The target is ferredoxin from the Patescibacteria group.

Target sequence: MAKSKVITGETVELKIEIDQETCIGCGTCSVIAPDSFELDKNFKSCLKSPIKDNKKTILEAAQSCAVDAIKVIDNRSGKQLWPES

Starting nanobody, numbered sequentially along the chain: QVQLVQSGGGLVQAGGSLRLSCAASVRISSLLLMGWYRQAPGKQRELVADIFSSGRLIYADSGKGRFTISRDNAKNTVYLQMNRLKPEDTAVYYCHARPRSSSGGSAWGQGTQVTVSS

Modelled complex:
Amino acid sequence: MAKSKVITGETVELKIEIDQETCIGCGTCSVIAPDSFELDKNFKSCLKSPIKDNKKTILEAAQSCAVDAIKVIDNRSGKQLWPES
Amino acid sequence: QVQLVQSGGGLVQAGGSLRLSCAASVRISSLLLMGWYRQAPGKQRELVADIFSSGRLIYADSGKGRFTISRDNAKNTVYLQMNRLKPEDTAVYYCHARPRSSSGGSAWGQGTQVTVSS
Repeated sequence: MAKSKVITGETVELKIEIDQETCIGCGTCSVIAPDSFELDKNFKSCLKSPIKDNKKTILEAAQSCAVDAIKVIDNRSGKQLWPES
Repeated sequence: QVQLVQSGGGLVQAGGSLRLSCAASVRISSLLLMGWYRQAPGKQRELVADIFSSGRLIYADSGKGRFTISRDNAKNTVYLQMNRLKPEDTAVYYCHARPRSSSGGSAWGQGTQVTVSS
């Protein structure tokens, strides 16, 4: 796997994956869900530990990502909530 | 396919105001959100403001208290009112829309230059 960095994290309800190679560093996710996302020193989206925003807010952050770098999966069903397939 | 056509922008003195407009080719109530981004030379494109279909507003810190996002559903248009402009607000401003379906990705406007002179 060449140099790609995928950041993963979980809440009770969600599994979250961030493709840092795709991320453009716009900061949108950290503005919308500031208790869950931050930009690392390379200006790429990453997850806080613990992830504290609720499901709705996390989903909104992913939906607002203009390059679709953030995947959100329902932990109970395994269904990908965003991007929708 | 959502098309976004921007208007407004230009050169203004520090302390001045501008209003940017973005007209969508579809009813904006059918979109998850619309918003504004900006990109200064050599910088990454960054969020300025979002408005969700629910009416929820999100502002990035850089313009908070000075910038206001609003919409006119009858005109399928979203606005960014920018007051007390500073030289650091100089950038190309892009309108953004997120369709409810993810299949087409996001839509972007053509960009408009805002230049704030000191």

All structures and effects on binding described here are a prediction model's presumably sensible estimates, and none was measured.

The first mutant had phenylalanine in place of Leu33 in the nanobody's CDR1 and asparagine in place of His96 in CDR3, and the modelled interface deteriorated sharply. Leu33 had rested against the target's Ser64 and His96 against its Ala66, but the mutant could not be placed on the target with confidence. The ring may have been too bulky, or asparagine too small to cover Ala66, but the two effects could not be separated.

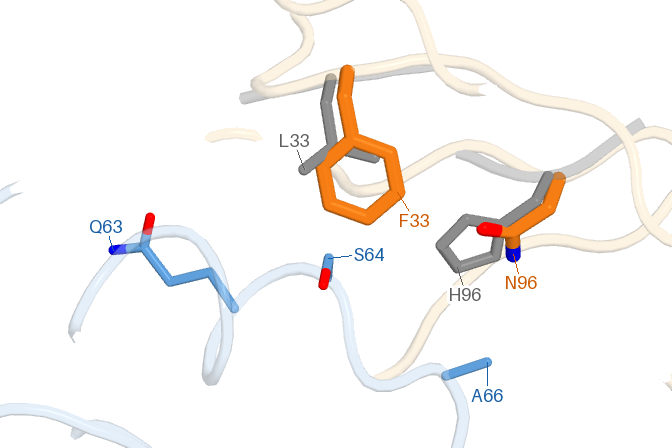
Phenylalanine in place of Leu33 and asparagine in place of His96, with old side chains in gray, new ones in orange, and the target's Gln63, Ser64 and Ala66 in blue. These views use one predicted model apiece and draw its polar contacts as dashes; the text counts only contacts that most of the models share.

Leucine in place of Ser102, in CDR3, reduced predicted binding relative to the starting design. The serine had lain against the target's Trp82 and Pro83 and hydrogen-bonded to the backbone of its Glu84. Leucine, which is larger and has no hydroxyl, only grazed Glu84, apparently offering nothing in return for the lost contacts.

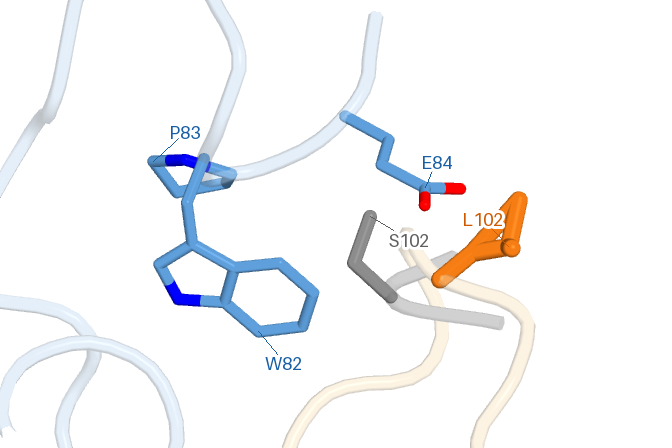
Leucine in place of Ser102, beside the target's Trp82, Pro83 and Glu84.

With tyrosine in place of Leu33, the nanobody was expected to be a much weaker binder. Leucine's fit against the target's Ser64 gave way to an uncertain binding arrangement. This mutation came alone, which suggests that the spot accommodates a leucine much better than an aromatic ring.

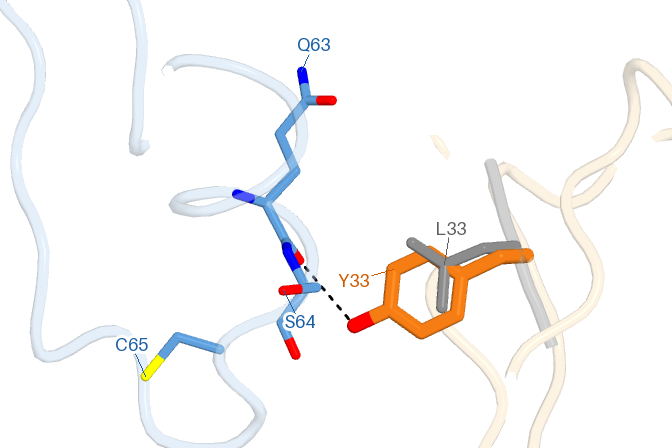
Tyrosine in place of Leu33, with the target's Gln63, Ser64 and Cys65.

Leucine in place of Arg100, in CDR3, left predicted binding essentially unchanged. The arginine had only brushed the target's Trp82 and Glu84, and leucine made no lasting contact, so there was probably little to lose. The starting design remained the running best.

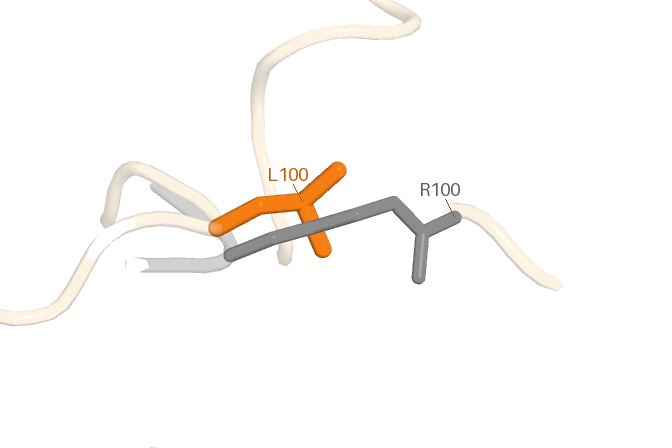
Leucine in place of Arg100, with no target residue near enough to be drawn.

Putting lysine in place of both Ser102 and Gly105 in CDR3 was predicted to be harmless, though of no clear benefit. Lys102 gave up serine's contacts with the target's Trp82, Pro83 and Glu84 backbone for a faint touch on Glu84. Gly105 had skimmed the target's Asp68, while Lys105 found no regular partner. Added positive charge near these acidic residues may have offset the losses, although no salt bridge appeared. Neither mutation was kept.

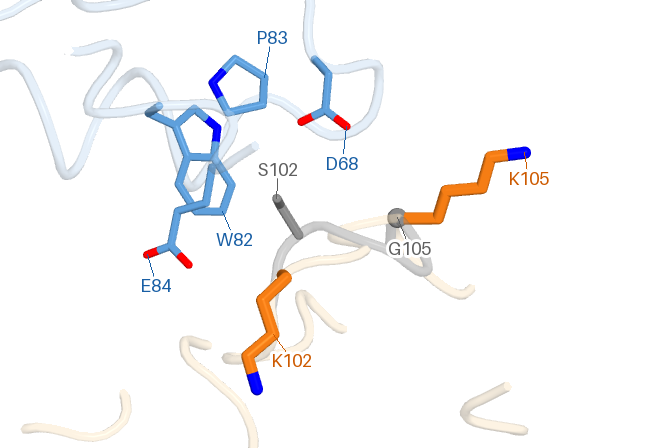
Lysines in place of Ser102 and Gly105, with the target's Asp68, Trp82, Pro83 and Glu84.

The modelled interaction got far weaker with tyrosine in place of Arg56, in CDR2. Arg56 had formed a salt bridge with the target's Glu60, which an uncharged tyrosine cannot reproduce. The mutant had no reliable placement, suggesting that this charge pair helps to anchor CDR2.

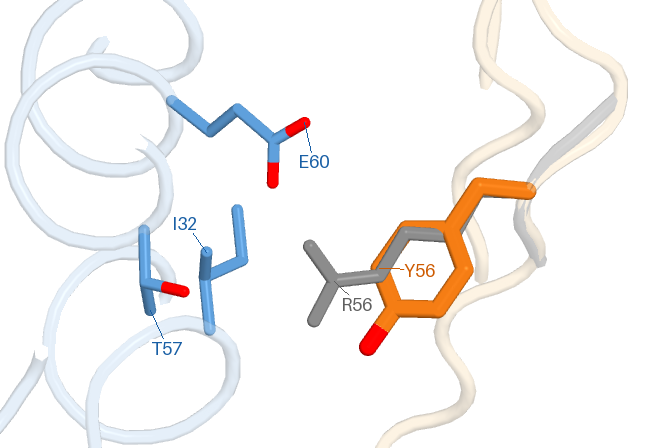
Tyrosine in place of Arg56, overlaid on the earlier design's pose, with the target's Ile32, Thr57 and Glu60.

Arginine in place of Leu33 was predicted to be very harmful. Where leucine had sat against the target's Ser64, the model now failed to settle on a complex. A long, charged side chain served no better than a ring, so the position probably depends on leucine's particular size and nonpolar shape.

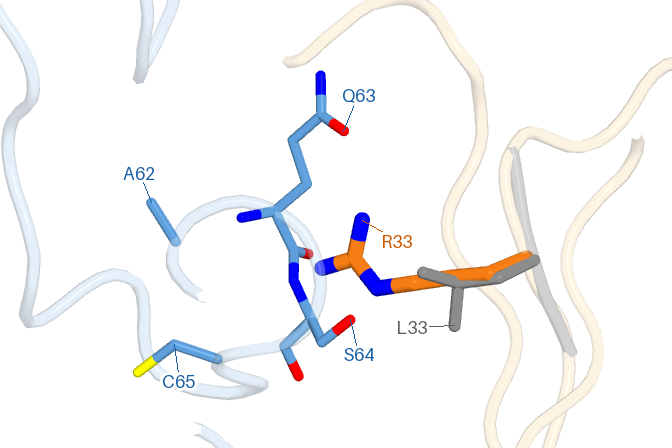
Arginine in place of Leu33, overlaid on the earlier design's pose, with the target's Ala62, Gln63, Ser64 and Cys65.

With lysine in place of Arg98 and arginine in place of Ser101, both in CDR3, the modelled interface improved. Lys98 retained the hydrogen bonds to the backbone of the target's Gln63 and Cys65 and the salt bridge with its Asp68, but lost arginine's packing against its Trp82. Ser101 had made no consistent contact, whereas Arg101 lightly reached the target's Trp82 and Glu84. Lysine's compact charged tip may suit its site, or the extra charge near Glu84 may have helped, but neither mutation was tested alone. This mutant became the running best.

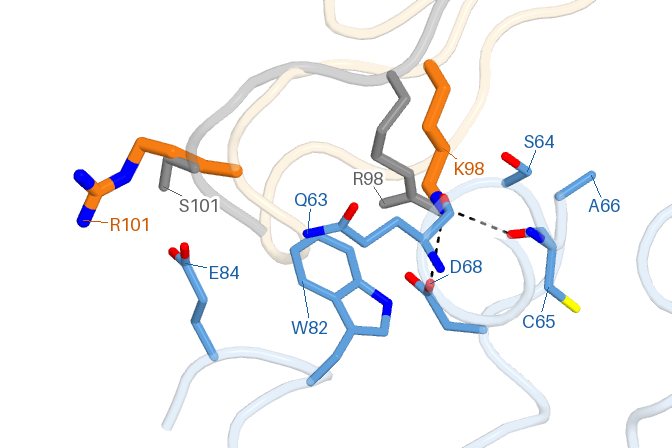
Lysine in place of Arg98 and arginine in place of Ser101, with target residues including Gln63, Cys65, Asp68, Trp82 and Glu84.

Lysine in place of Asp50 in CDR2, together with glutamine in place of Lys98, greatly reduced predicted binding. Asp50 had made only glancing contact with the target's Thr28 and Ile32, while Lys98 had held its Asp68 and the backbone of its Gln63 and Cys65. No trustworthy complex emerged for the mutant. Neutral glutamine cannot keep the salt bridge, which is a plausible cause, but the charge reversal at position 50 could also have contributed.

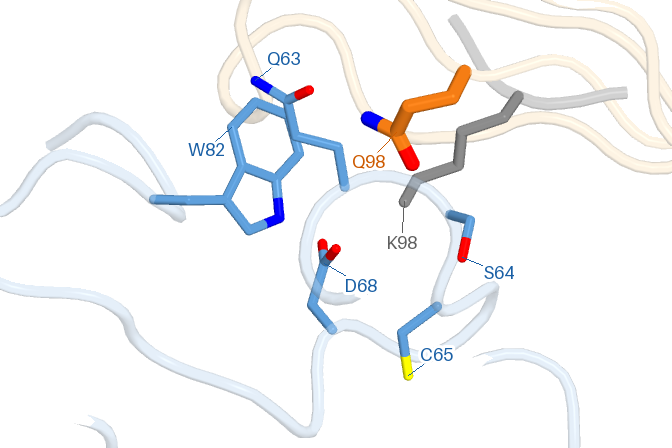
Glutamine in place of Lys98, with the target's Gln63, Ser64, Cys65, Asp68 and Trp82.

Alanine in place of Ser106, in CDR3, made the modelled interaction weaker. In the running best, this serine lay against the target's Ala66 and hydrogen-bonded to its backbone. Alanine scarcely reached that residue, and the nanobody's His96 lost its packing there too. The hydroxyl therefore seems to help hold this part of the loop against the target.

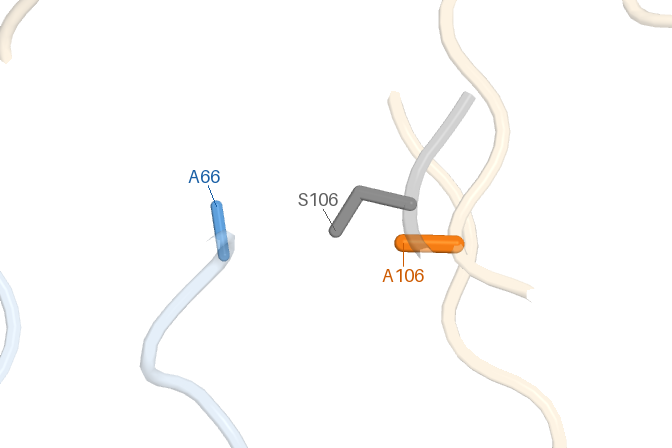
Alanine in place of Ser106, next to the target's Ala66.

A mutant with valine in place of Leu33 and tyrosine in place of Phe52 was expected to be a far weaker binder. In the running best, Leu33 pressed against the target's Ser64, and Phe52 in CDR2 just brushed its Ile32 and Ser64. The mutant's position on the target was uncertain. Valine may be too short to stand in for leucine, consistent with the other losses at position 33, though the added hydroxyl at position 52 cannot be ruled out.

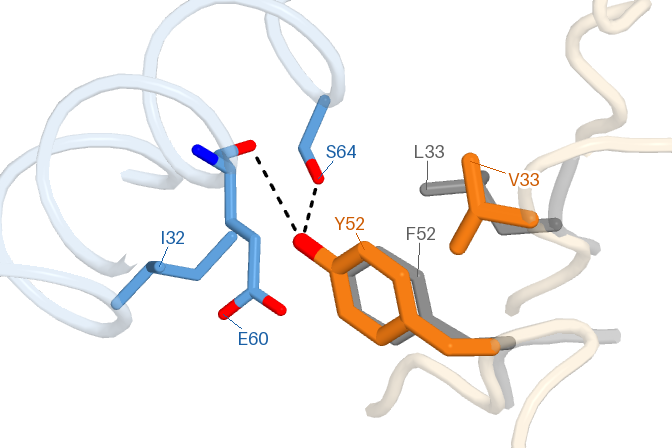
Valine in place of Leu33 and tyrosine in place of Phe52, with the target's Ile32, Glu60 and Ser64.

Lysine in place of Arg100 was predicted to be helpful. The residue itself stayed peripheral, with arginine grazing the target's Trp82 and lysine grazing both Trp82 and Glu84. Next door, however, the nanobody's Arg101 gained a salt bridge with Glu84. The benefit was probably indirect, with lysine preserving the loop's charge while letting its neighbor settle differently. The mutation was carried forward into the running best.

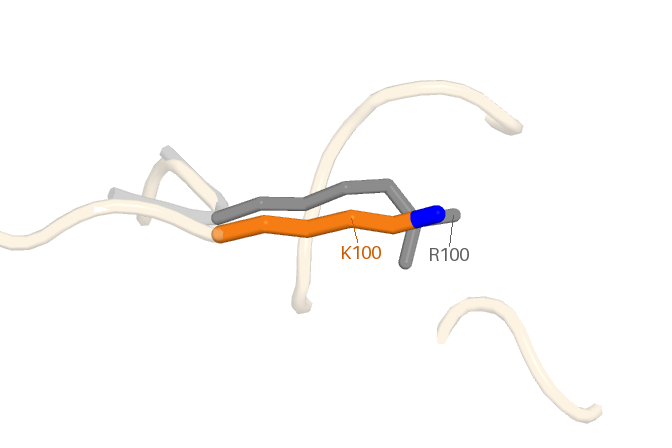
Lysine in place of Arg100, with no target residue close enough to be shown.

With arginine in place of both Lys98 and Ser106, the modelled interface deteriorated markedly. Arg98 kept its links to the target's Gln63 and Asp68 and regained packing against its Trp82, but lacked the hydrogen bond to its Cys65. Arg106 preserved serine's contacts with the target's Ala66 and added packing against Val67 and a salt bridge with Asp68.

Elsewhere, the nanobody's framework residue Leu47 lost a backbone-to-backbone hydrogen bond with the target's Cys26, its His96 came away from Ala66, and its Arg101 lost the bridge to the target's Glu84. Fitting two bulky arginines around Asp68 may have shifted the nanobody enough to outweigh the local gains.

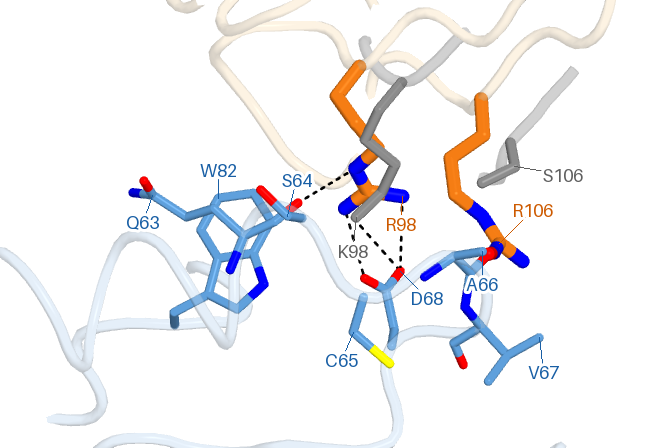
Arginines in place of Lys98 and Ser106, with the target's Gln63 through Asp68 and Trp82.

Tryptophan in place of Tyr59 in CDR2, combined with isoleucine in place of Ser102, made the modelled interaction much weaker. Position 59 only skimmed the target's Val31 with either ring. Isoleucine lost serine's hold on the target's Trp82, Pro83 and Glu84 and merely brushed its Asp68, and the salt bridge from the nanobody's Arg101 to Glu84 also disappeared. The contacts point toward disruption of CDR3, although the tryptophan was not tested separately.

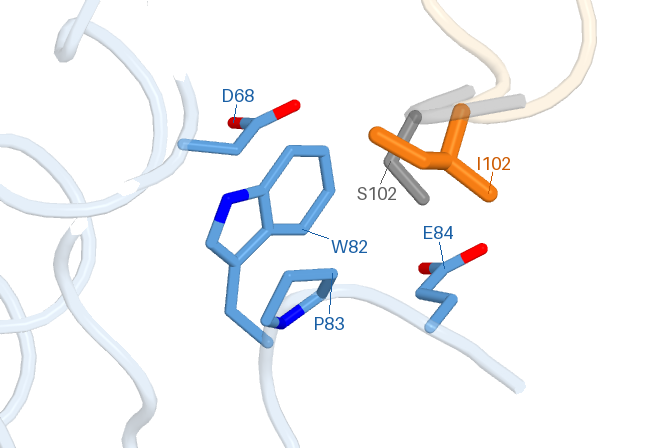
Isoleucine in place of Ser102, with the target's Asp68, Trp82, Pro83 and Glu84.

Lysine in place of Tyr59 with asparagine in place of Ser102 was predicted to be strongly harmful. Like the tyrosine, Lys59 made only marginal contact with the target's Val31. Asn102 leaned against the target's Glu84 but lacked serine's hydrogen bond to that backbone and its packing against Trp82 and Pro83. Polarity alone may not be enough to replace serine, though some of the loss could belong to position 59.

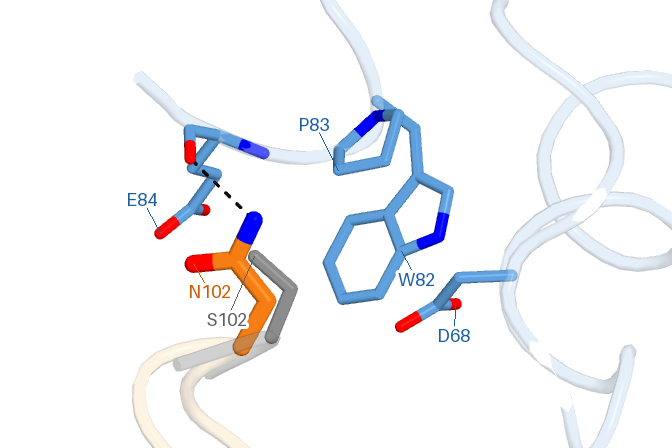
Asparagine in place of Ser102, with the target's Asp68, Trp82, Pro83 and Glu84.

With phenylalanine in place of Ile58 in CDR2 and serine in place of Lys98, predicted binding was severely reduced. Ile58 had nestled against the target's nonpolar Val31 and Ile32, and Lys98 had tied CDR3 to the target's Gln63, Cys65 and Asp68. The model found no convincing way to seat the mutant. Serine lacks lysine's reach and charge, and phenylalanine may have crowded the nonpolar patch, so either could have been responsible.

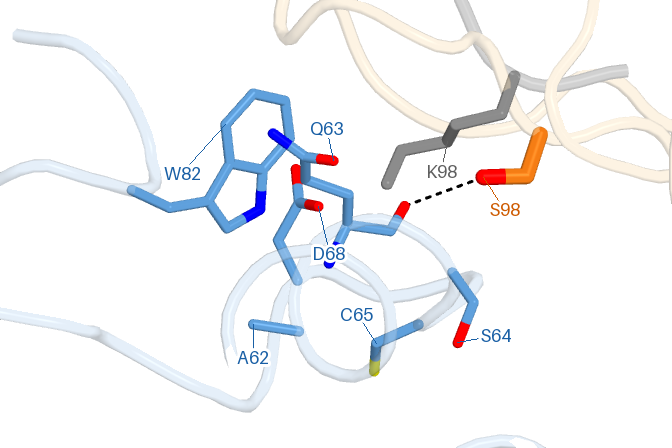
Serine in place of Lys98, with target residues including Gln63, Cys65, Asp68 and Trp82.

The best design overall carried lysine in place of Arg98, lysine in place of Arg100 and arginine in place of Ser101. Its interface was modelled with confidence, and it was expected to be a much stronger binder than the starting nanobody.

Final sequence: QVQLVQSGGGLVQAGGSLRLSCAASVRISSLLLMGWYRQAPGKQRELVADIFSSGRLIYADSGKGRFTISRDNAKNTVYLQMNRLKPEDTAVYYCHAKPKRSSGGSAWGQGTQVTVSS

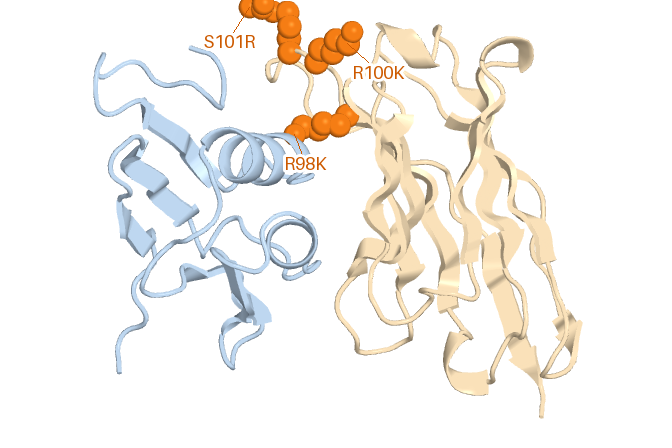
The whole final complex, with the target in pale blue, the nanobody in pale orange and the side chains that differ from the start as orange spheres.

The predictions favored a binder that met the target's acidic residues with positive charges: Arg56 for Glu60, Lys98 for Asp68 and the nearby backbone, and Arg101 for Glu84, helped by lysine at position 100. They also favored small hydroxyl-bearing side chains where CDR3 met the target's backbone, with Ser102 at Glu84 and Ser106 at Ala66. Medium-sized aliphatic residues supplied close packing, with Leu33 against the target's Ser64 and Ile58 against its Val31 and Ile32. The binder's His96 and Trp108 covered the target's Ala66, and its Tyr37 and Leu47 met the target's surface around Cys26 and Thr28, although the three framework residues among these were never varied.

The predictions argued against replacing Leu33, removing the charge at position 56, putting nonpolar residues at 102 or 106, or placing arginines at both 98 and 106. Neutral residues at 98 also fared badly, though always alongside another mutation. The modelled gains came from adjusting CDR3's basic residues while leaving the existing salt bridges and small polar residues in place.